The target is a rhodanese domain-containing protein from Alphaproteobacteria.

Target sequence: MSETGLVDLSPAEAKSWLDQGTAILIDVREPYEYGVERIPGALLFPLATFDPAALPCGGNQKIVLQCGTSKRSGIAAQRMIDAGCPVVYHIKGGLAAWKEAGLPLLGINPTTGAIEAKIP

Starting binder: QKSPEQLKKLNEELFEEQARILRRIIEISGGKKNLRKMKKIFYDLAEAFSFDKEIEVKILKKYLQ

Predicted complex (target, then binder):
């Protein structure tokens, strides 16, 4: 019997894992969304080309998926589960919830156009 | 107001961050097993963001060899 499943993380839980170095964060949004603002350290891996075989499943590092709300990350998570990953995580409410929790982002300064760290 | 130099610097910073993350995934996965897939991810990103080819090659060589 396969033990597989999608587990919801709060933004705070995801932040804690990232700070500890125990998770890999995967942003499955589109490039234009990612370029505007993103969670620091997230790998952009758009849903359209998302390939579970590229990611280290079942190892010591937890795979945490993320999108704008959690719809696309749920789709990506199912692909990982179908490929045999025992457990997959995503941020409940996605980037929207991350911002509501006041957690740090990388964004674009609207005056200078430079990448800047932001606290929403 | 963004100058061409500012946009080039932004693209390079973004590429380096992606390449560092991809490198970490290779290291976690026990070496070069995923290198081909990581390079594909990198190239797809370079195309999607229309990055400068000289910067793309430089970063590829630094992180994804």
């Amino acid at each position: 019997m396969s033990e597989t499943g999608l587990v919801d993380l709060s933004p705070a839980e995801a932040k804690s894992w990232l700070d500890q170095g125990t998770a890999i964060l995967i942003d499955v949004r589109e490039p234009y969304e990612y370029g505007v603002e993103r969670i620091p350290g997230a790998l952009l891996f758009p849903l359209a080309t998302f390939d579970p075989a590229a990611l280290p499943c079942g190892g010591n590092q937890k795979i945490v998926l993320q999108c704008g709300t959690s719809k696309r990350s749920g789709i990506a998570a199912q692909r990982m589960i179908d490929a045999g990953c025992p457990v997959v995580y995503h941020i409940k409410g996605g980037l929207a919830a991350w911002k509501e929790a006041g957690l740090p982002l990388l964004g674009i300064n609207p005056t200078t156009g430079a990448i800047e760290a932001k606290i929403p | 107001q963004k100058s061409p130099e500012q946009l080039k610097k932004l693209n390079e910073e973004l590429f380096e961050e992606q390449a560092r993350i991809l490198r970490r995934i290779i290291e976690i996965s026990g070496g070069k097993k995923n290198l081909r897939k990581m390079k594909k991810i990198f190239y797809d990103l370079a195309e999607a963001f229309s990055f400068d080819k000289e910067i793309e090659v430089k970063i590829l060589k630094k992180y994804l060899q």

Every structure and binding outcome here is a computed prediction, and none has been measured.

## Mutant 1: I21W and F49S

The binder's I21, in helix 1, rests against target G41 and L43. Its F49, in helix 2, covers target P31 and L44. Is predicted binding worse or better with I21W and F49S?

Result: Much worse, so the starting design remains the incumbent. No reliable bound arrangement emerges. Tryptophan may crowd the site while serine gives up a nonpolar contact, but their effects cannot be separated.

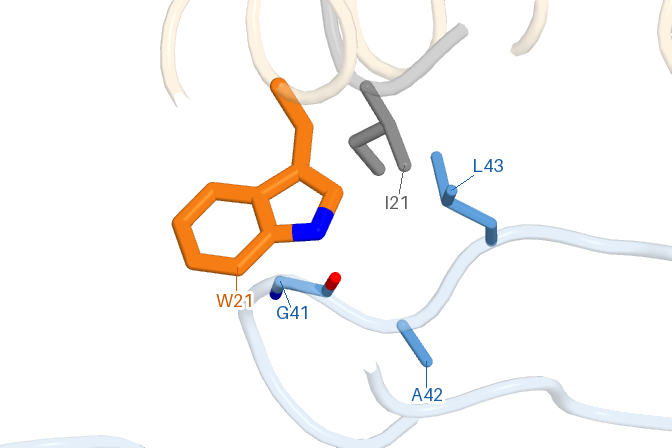
I21W near target G41, A42 and L43, with the old side chain gray, the new one orange and target residues blue. These views use one predicted model apiece and draw its polar contacts as dashes; the text goes by what most predictions agree on, which may be fewer bonds.

## Mutant 2: L22A and L45I

Binder L22 in helix 1 meets target L43, and binder L45 in helix 2 meets target L44. Up, down, or flat: predicted binding after L22A and L45I?

Result: Flat, and the incumbent stays. A22 only grazes target L43, while I45 holds the L44 contact. Binder E17 gains a salt bridge to target R38. Both positions seem to accept some other nonpolar side chains.

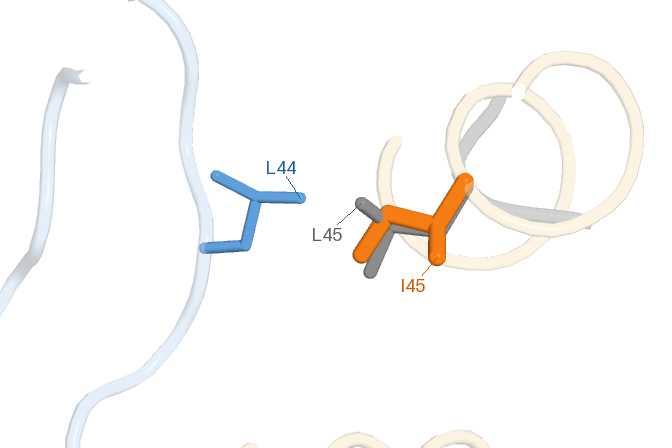
L45I beside target L44.

## Mutant 3: L45I and F49P

Binder L45 and F49 share target L44, with F49 also reaching P31. Are L45I and F49P predicted to impair binding?

Result: Yes, severely, and neither is kept. The binder cannot be placed with confidence. Since mutant 2 tolerates L45I, proline is the likelier cause: it removes the aromatic ring and may distort the end of helix 2.

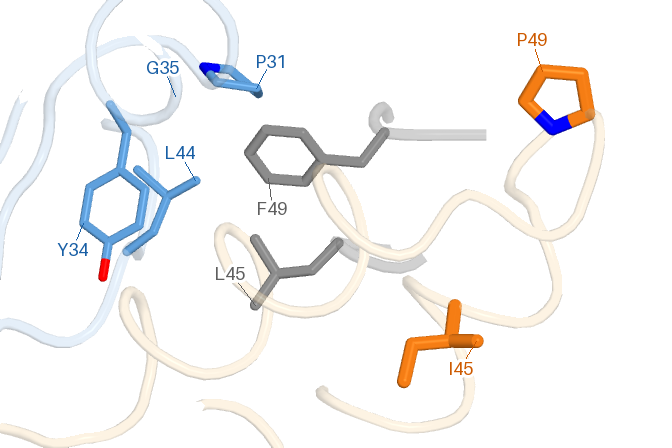
F49P and L45I laid onto the incumbent's pose, near target P31, Y34, G35 and L44.

## Mutant 4: R24V and I25V

In helix 1, binder R24 hydrogen-bonds to target Q61 and the G21 backbone, while binder I25 lies against target P56. Is modelled binding worse or better with R24V and I25V?

Result: Neither; it is about the same, and the incumbent stays. V24 has no lasting target contact, and V25 meets target I24. The binder shifts, losing a salt bridge to target D51 but gaining one to R38, along with contacts at I108 and G35. These gains may offset the losses.

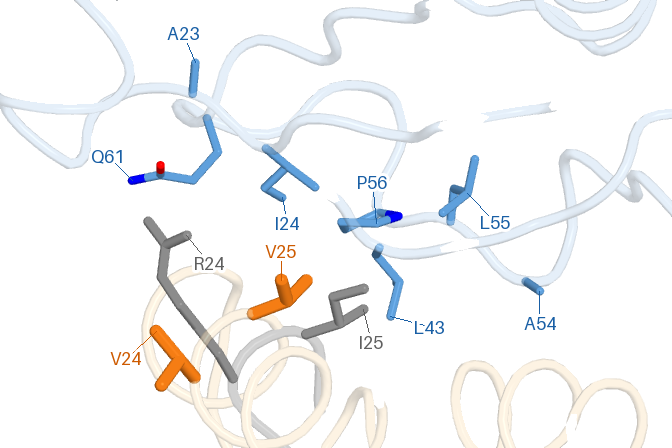
R24V and I25V near target I24, P56 and Q61.

## Mutant 5: Q18N and S29N

Binder Q18 hydrogen-bonds to target Y34 and the A42 and L44 backbones, and leans on L43. Farther along helix 1, binder S29 just brushes target P56. Up, down, or flat: expected binding after Q18N and S29N?

Result: Up, making this the new incumbent. In a shifted pose, N18 retains the contacts with target Y34, L43 and L44. N29 sits against target P56 and hydrogen-bonds to the N60 and Q61 backbones and the Q61 side chain. The shorter amide at 18 may seat the helix better, or the added bonds at 29 may help; this pair alone cannot say which.

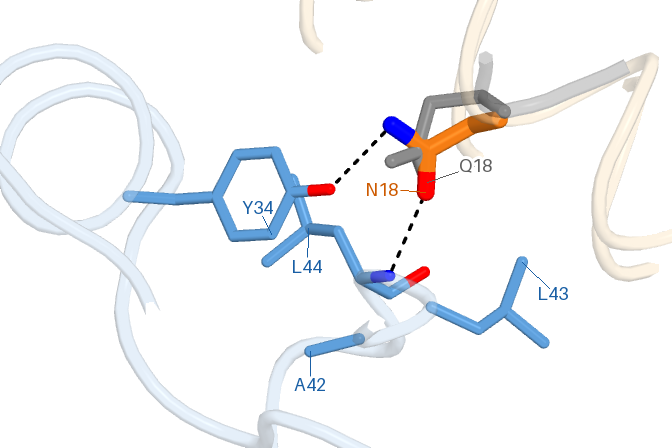
Q18N among target Y34, A42, L43 and L44.

## Mutant 6: A48L

Binder A48, in helix 2, scarcely reaches target P31. Does A48L impair predicted binding?

Result: No; it is left about the same, and the change is not kept. Leucine contacts target P31 and P46, so there appears to be room for it, but the added contact brings no clear benefit.

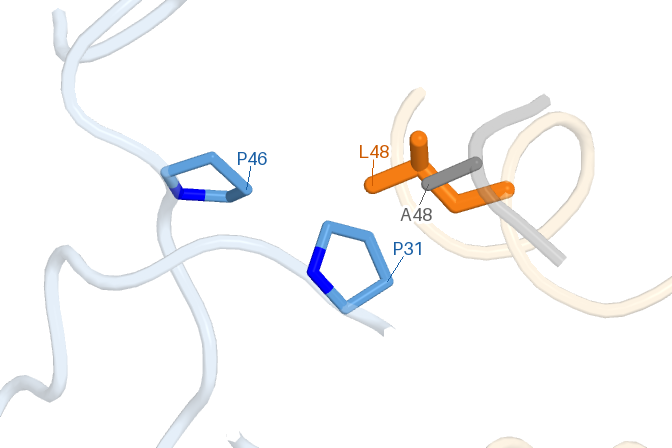
A48L beside target P31 and P46.

## Mutant 7: L45M

Binder L45 rests on target L44. Is computed binding worse or better with L45M?

Result: Worse, so leucine stays. Methionine only skims target L43 and L44, and binder I25 loses its contact with target P56. A compact, branched side chain probably fits here better than a long, flexible one, consistent with the tolerance of isoleucine in mutant 2.

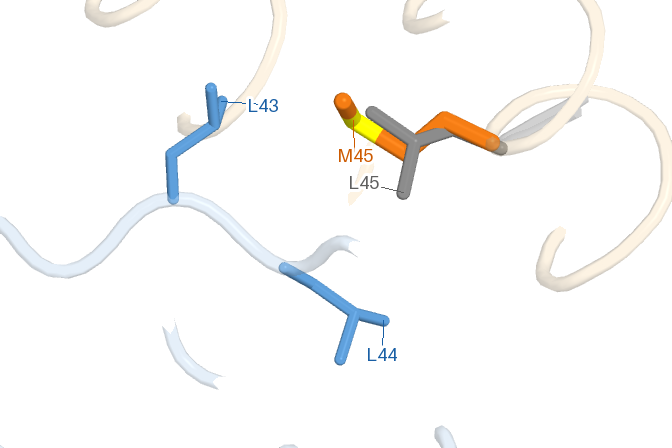
L45M beside target L43 and L44.

## Mutant 8: E17Q and L22S

In the incumbent's helix 1, E17 forms a salt bridge with target R38, and L22 lies against target L43. Up, down, or flat: predicted binding after E17Q and L22S?

Result: Sharply down, and both are dropped. The prediction yields no dependable complex. Glutamine removes a charge, and serine puts a hydroxyl against a nonpolar surface. Since mutant 2 tolerates alanine at 22, polarity may matter more than size there, though neither change is isolated.

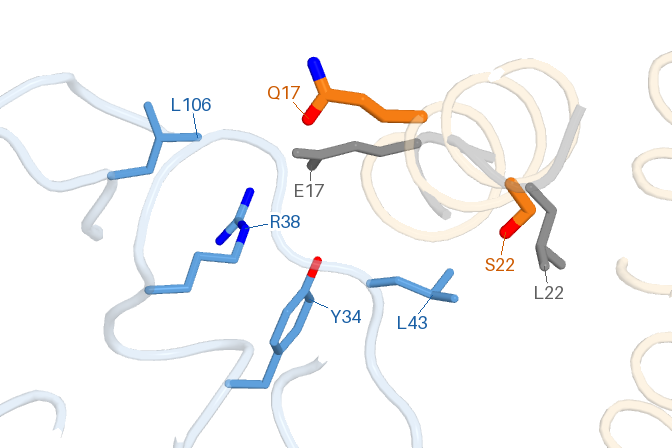
E17Q and L22S laid onto the incumbent's pose, near target Y34, R38, L43 and L106.

## Mutant 9: L14V and I25E

In helix 1, binder L14 lightly touches target Y34, G35, R38 and I115, while binder I25 contacts target I24 and P56. Are L14V and I25E expected to impair binding?

Result: Yes, predicted binding is impaired, and the incumbent stays. V14 settles against target Y34, and E25 keeps the target I24 contact and hydrogen-bonds to Q61. Placing a charge on this largely nonpolar patch may cost more than the bond repays, although V14 could also contribute.

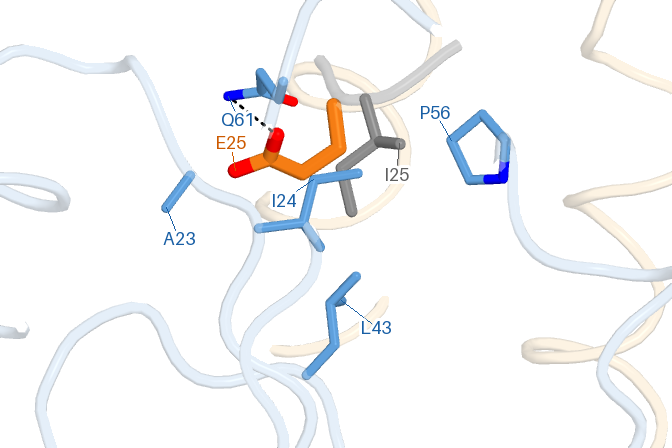
I25E near target I24, P56 and Q61.

## Mutant 10: K2L and D44I

Binder K2, in the N-terminal loop, has no stable target contact. Binder D44, in helix 2, grazes target F45 and T49. Is predicted binding worse or better with K2L and D44I?

Result: Better, and both changes carry forward. L2 rests on target G113, and I44 fits against target F45 and T49. Binder Q6 and K37 gain hydrogen bonds to the backbones of target T111 and L55, respectively. Replacing charges with nonpolar side chains plausibly extends the buried surface, but neither change can take the credit alone.

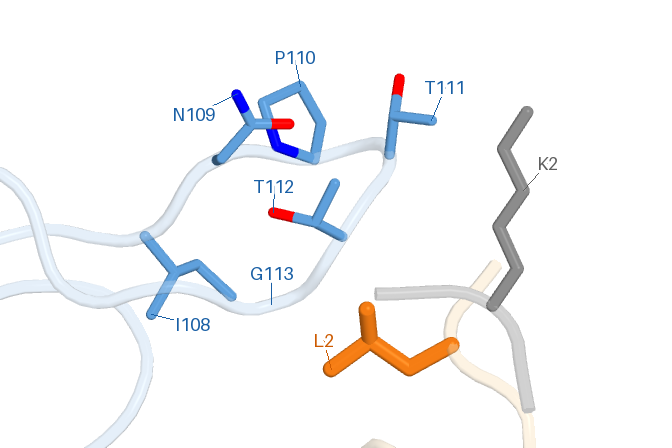
K2L beside the target stretch from I108 to G113.

## Mutant 11: N18G

Binder N18 nestles against target Y34 and L43 and hydrogen-bonds to Y34 and the L44 backbone. Up, down, or flat: modelled binding after N18G?

Result: Far down, so asparagine stays. G18 makes no sustained contact, and the binder takes a different pose. The amide probably anchors helix 1 on the target, and glycine may also loosen the helix itself.

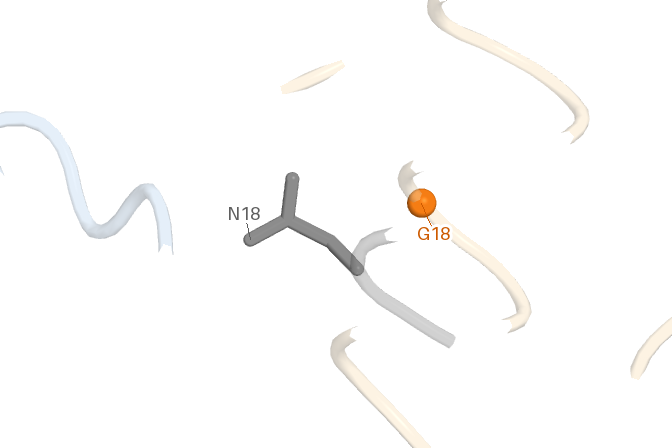
N18G with the incumbent laid onto the mutant's pose, and no target residue near enough to draw.

## Mutant 12: E17H

Binder E17 pairs with the positive charge of target R38. Does E17H impair computed binding?

Result: No; it is essentially intact, and the incumbent stays. Histidine makes only glancing contact with target Y34 and R38. The salt bridge therefore seems dispensable, which points toward L22S as the larger problem in mutant 8, without proving it.

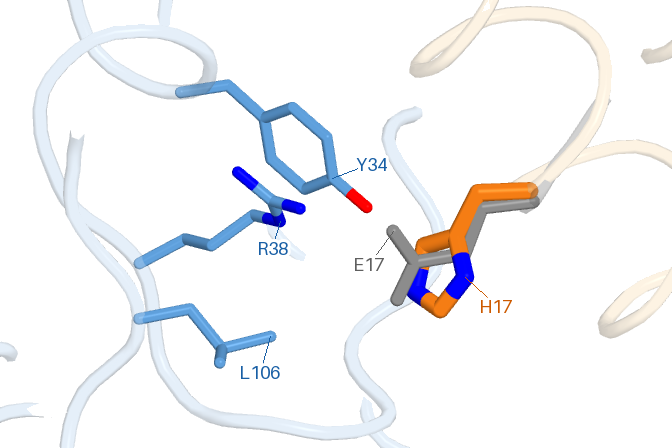
E17H near target Y34, R38 and L106.

## Mutant 13: F51I

Binder F51 lies in the loop after helix 2 and has no persistent target contact. Is predicted binding worse or better with F51I?

Result: Better, and this becomes the incumbent. I51 does not engage the target either, and binder I25 loses a contact with target L43. The contacts do not explain the gain; an effect on the binder's own fold is one possibility.

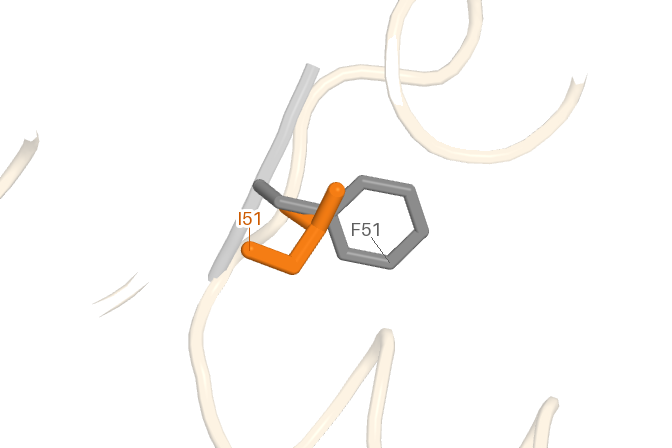
F51I, with no target residue near enough to draw.

## Mutant 14: N29S

Binder N29 touches target P56 and hydrogen-bonds to N60 and Q61. Up, down, or flat: expected binding after N29S restores the starting residue?

Result: Flat, and N29 is retained. Serine keeps the P56 contact but loses the hydrogen bonds, and the backbone bond from binder I28 to target N60 also goes. This network apparently adds little, suggesting that Q18N matters more in mutant 5, although the binder has since changed elsewhere.

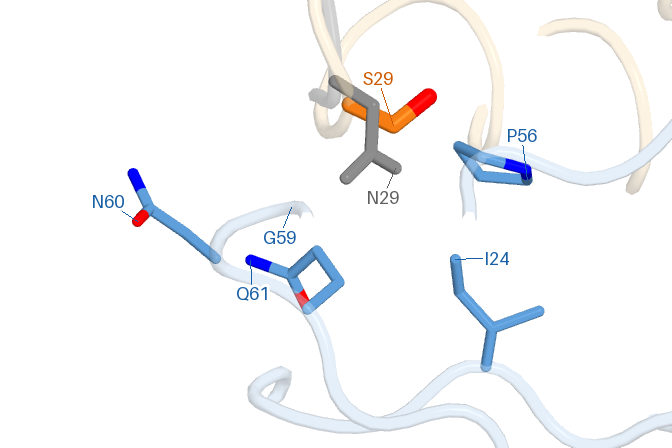
N29S near target P56, N60 and Q61.

## Mutant 15: R24E

In the incumbent, R24 of helix 1 no longer has a regular partner on the target. Is R24E predicted to impair binding?

Result: No; it stays about level, and the change is not adopted. Glutamate finds no partner either, which probably explains why reversing the charge matters so little.

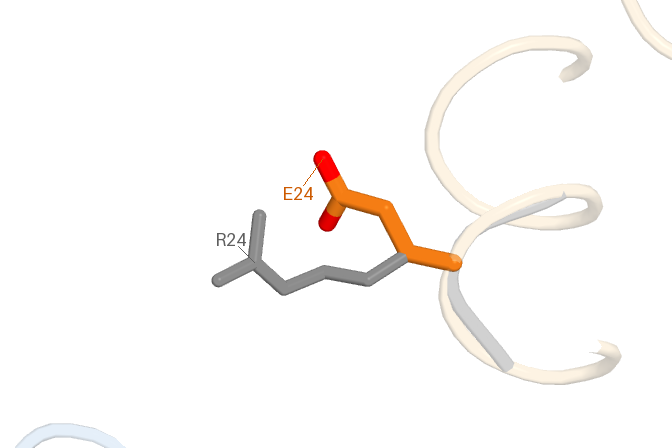
R24E, with no target residue close enough to show.

## Mutant 16: L2Y and L45W

Binder L2 contacts target G113, and binder L45 contacts target L44. Is modelled binding worse or better with L2Y and L45W?

Result: Much worse, so both leucines stay. Y2 reaches target I108 and G113, while W45 contacts target L43 and L44 and hydrogen-bonds to the L44 backbone. However, binder Q6, I25 and K37 lose their respective contacts with target T111, P56 and A54. One or both bulky rings may disturb the fit across the interface.

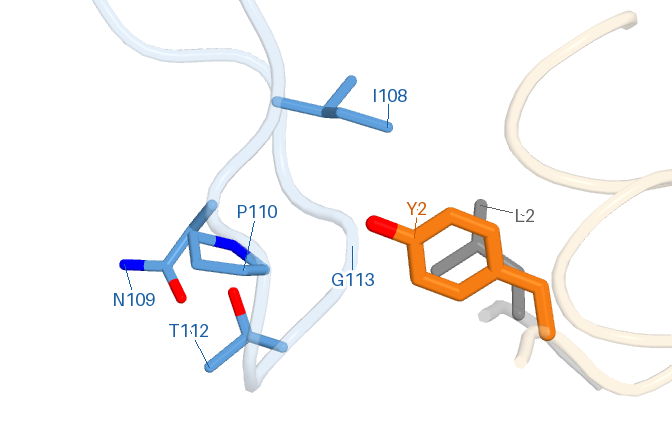
L2Y near target I108, P110 and G113.

## Mutant 17: Q1H

Q1, at the binder's N-terminus, has only a faint contact with target P110. Up, down, or flat: predicted binding after Q1H?

Result: Flat, and the incumbent stays. Histidine makes no consistent target contact, suggesting that this terminal side chain contributes little.

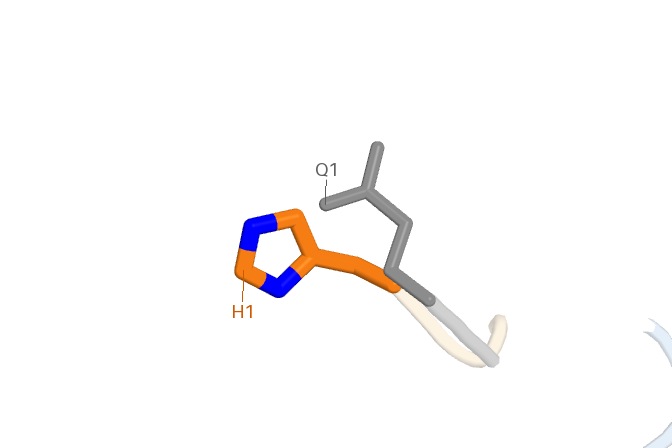
Q1H, with no target residue near enough to draw.

## The final design

The best design is mutant 13, which carries K2L, Q18N, S29N, D44I and F51I. It is predicted to bind far better than the start, and its interface is modelled with confidence.

Final binder: QLSPEQLKKLNEELFEENARILRRIIEINGGKKNLRKMKKIFYILAEAFSIDKEIEVKILKKYLQ

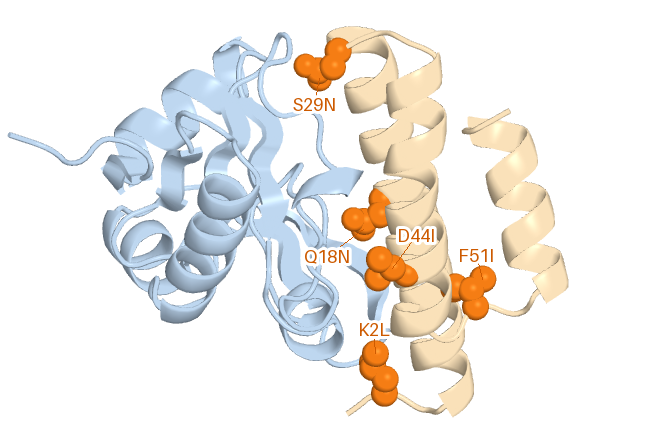
The final complex, with the target pale blue, the binder pale orange and side chains that differ from the start as orange spheres.

## What this target wants

The predictions favor an amide at binder position 18, probably asparagine, bonding to target Y34 and the L44 backbone. Nonpolar binder residues surround it: I21 and L22 on target L43, a branched aliphatic residue at 45 on target L44, and F49 on target P31, Y34 and L44. Binder I25 covers target I24 and P56, while the untested L10 and I41 supply further nonpolar contact.

The predictions also favor binder L2 and I44 as a pair, reaching target G113 and the F45 and T49 patch, and I51 for reasons the contacts leave open. They are largely indifferent to the salt bridge at 17, the hydrogen bonds at 29 and the changes tried at 1, 24 and 48.

They disfavor glycine at 18 and methionine at 45. Paired changes also warn, less certainly, against polar or charged residues at 22 and 25, bulky rings at 2, 21 and 45, and replacing F49 with serine or proline.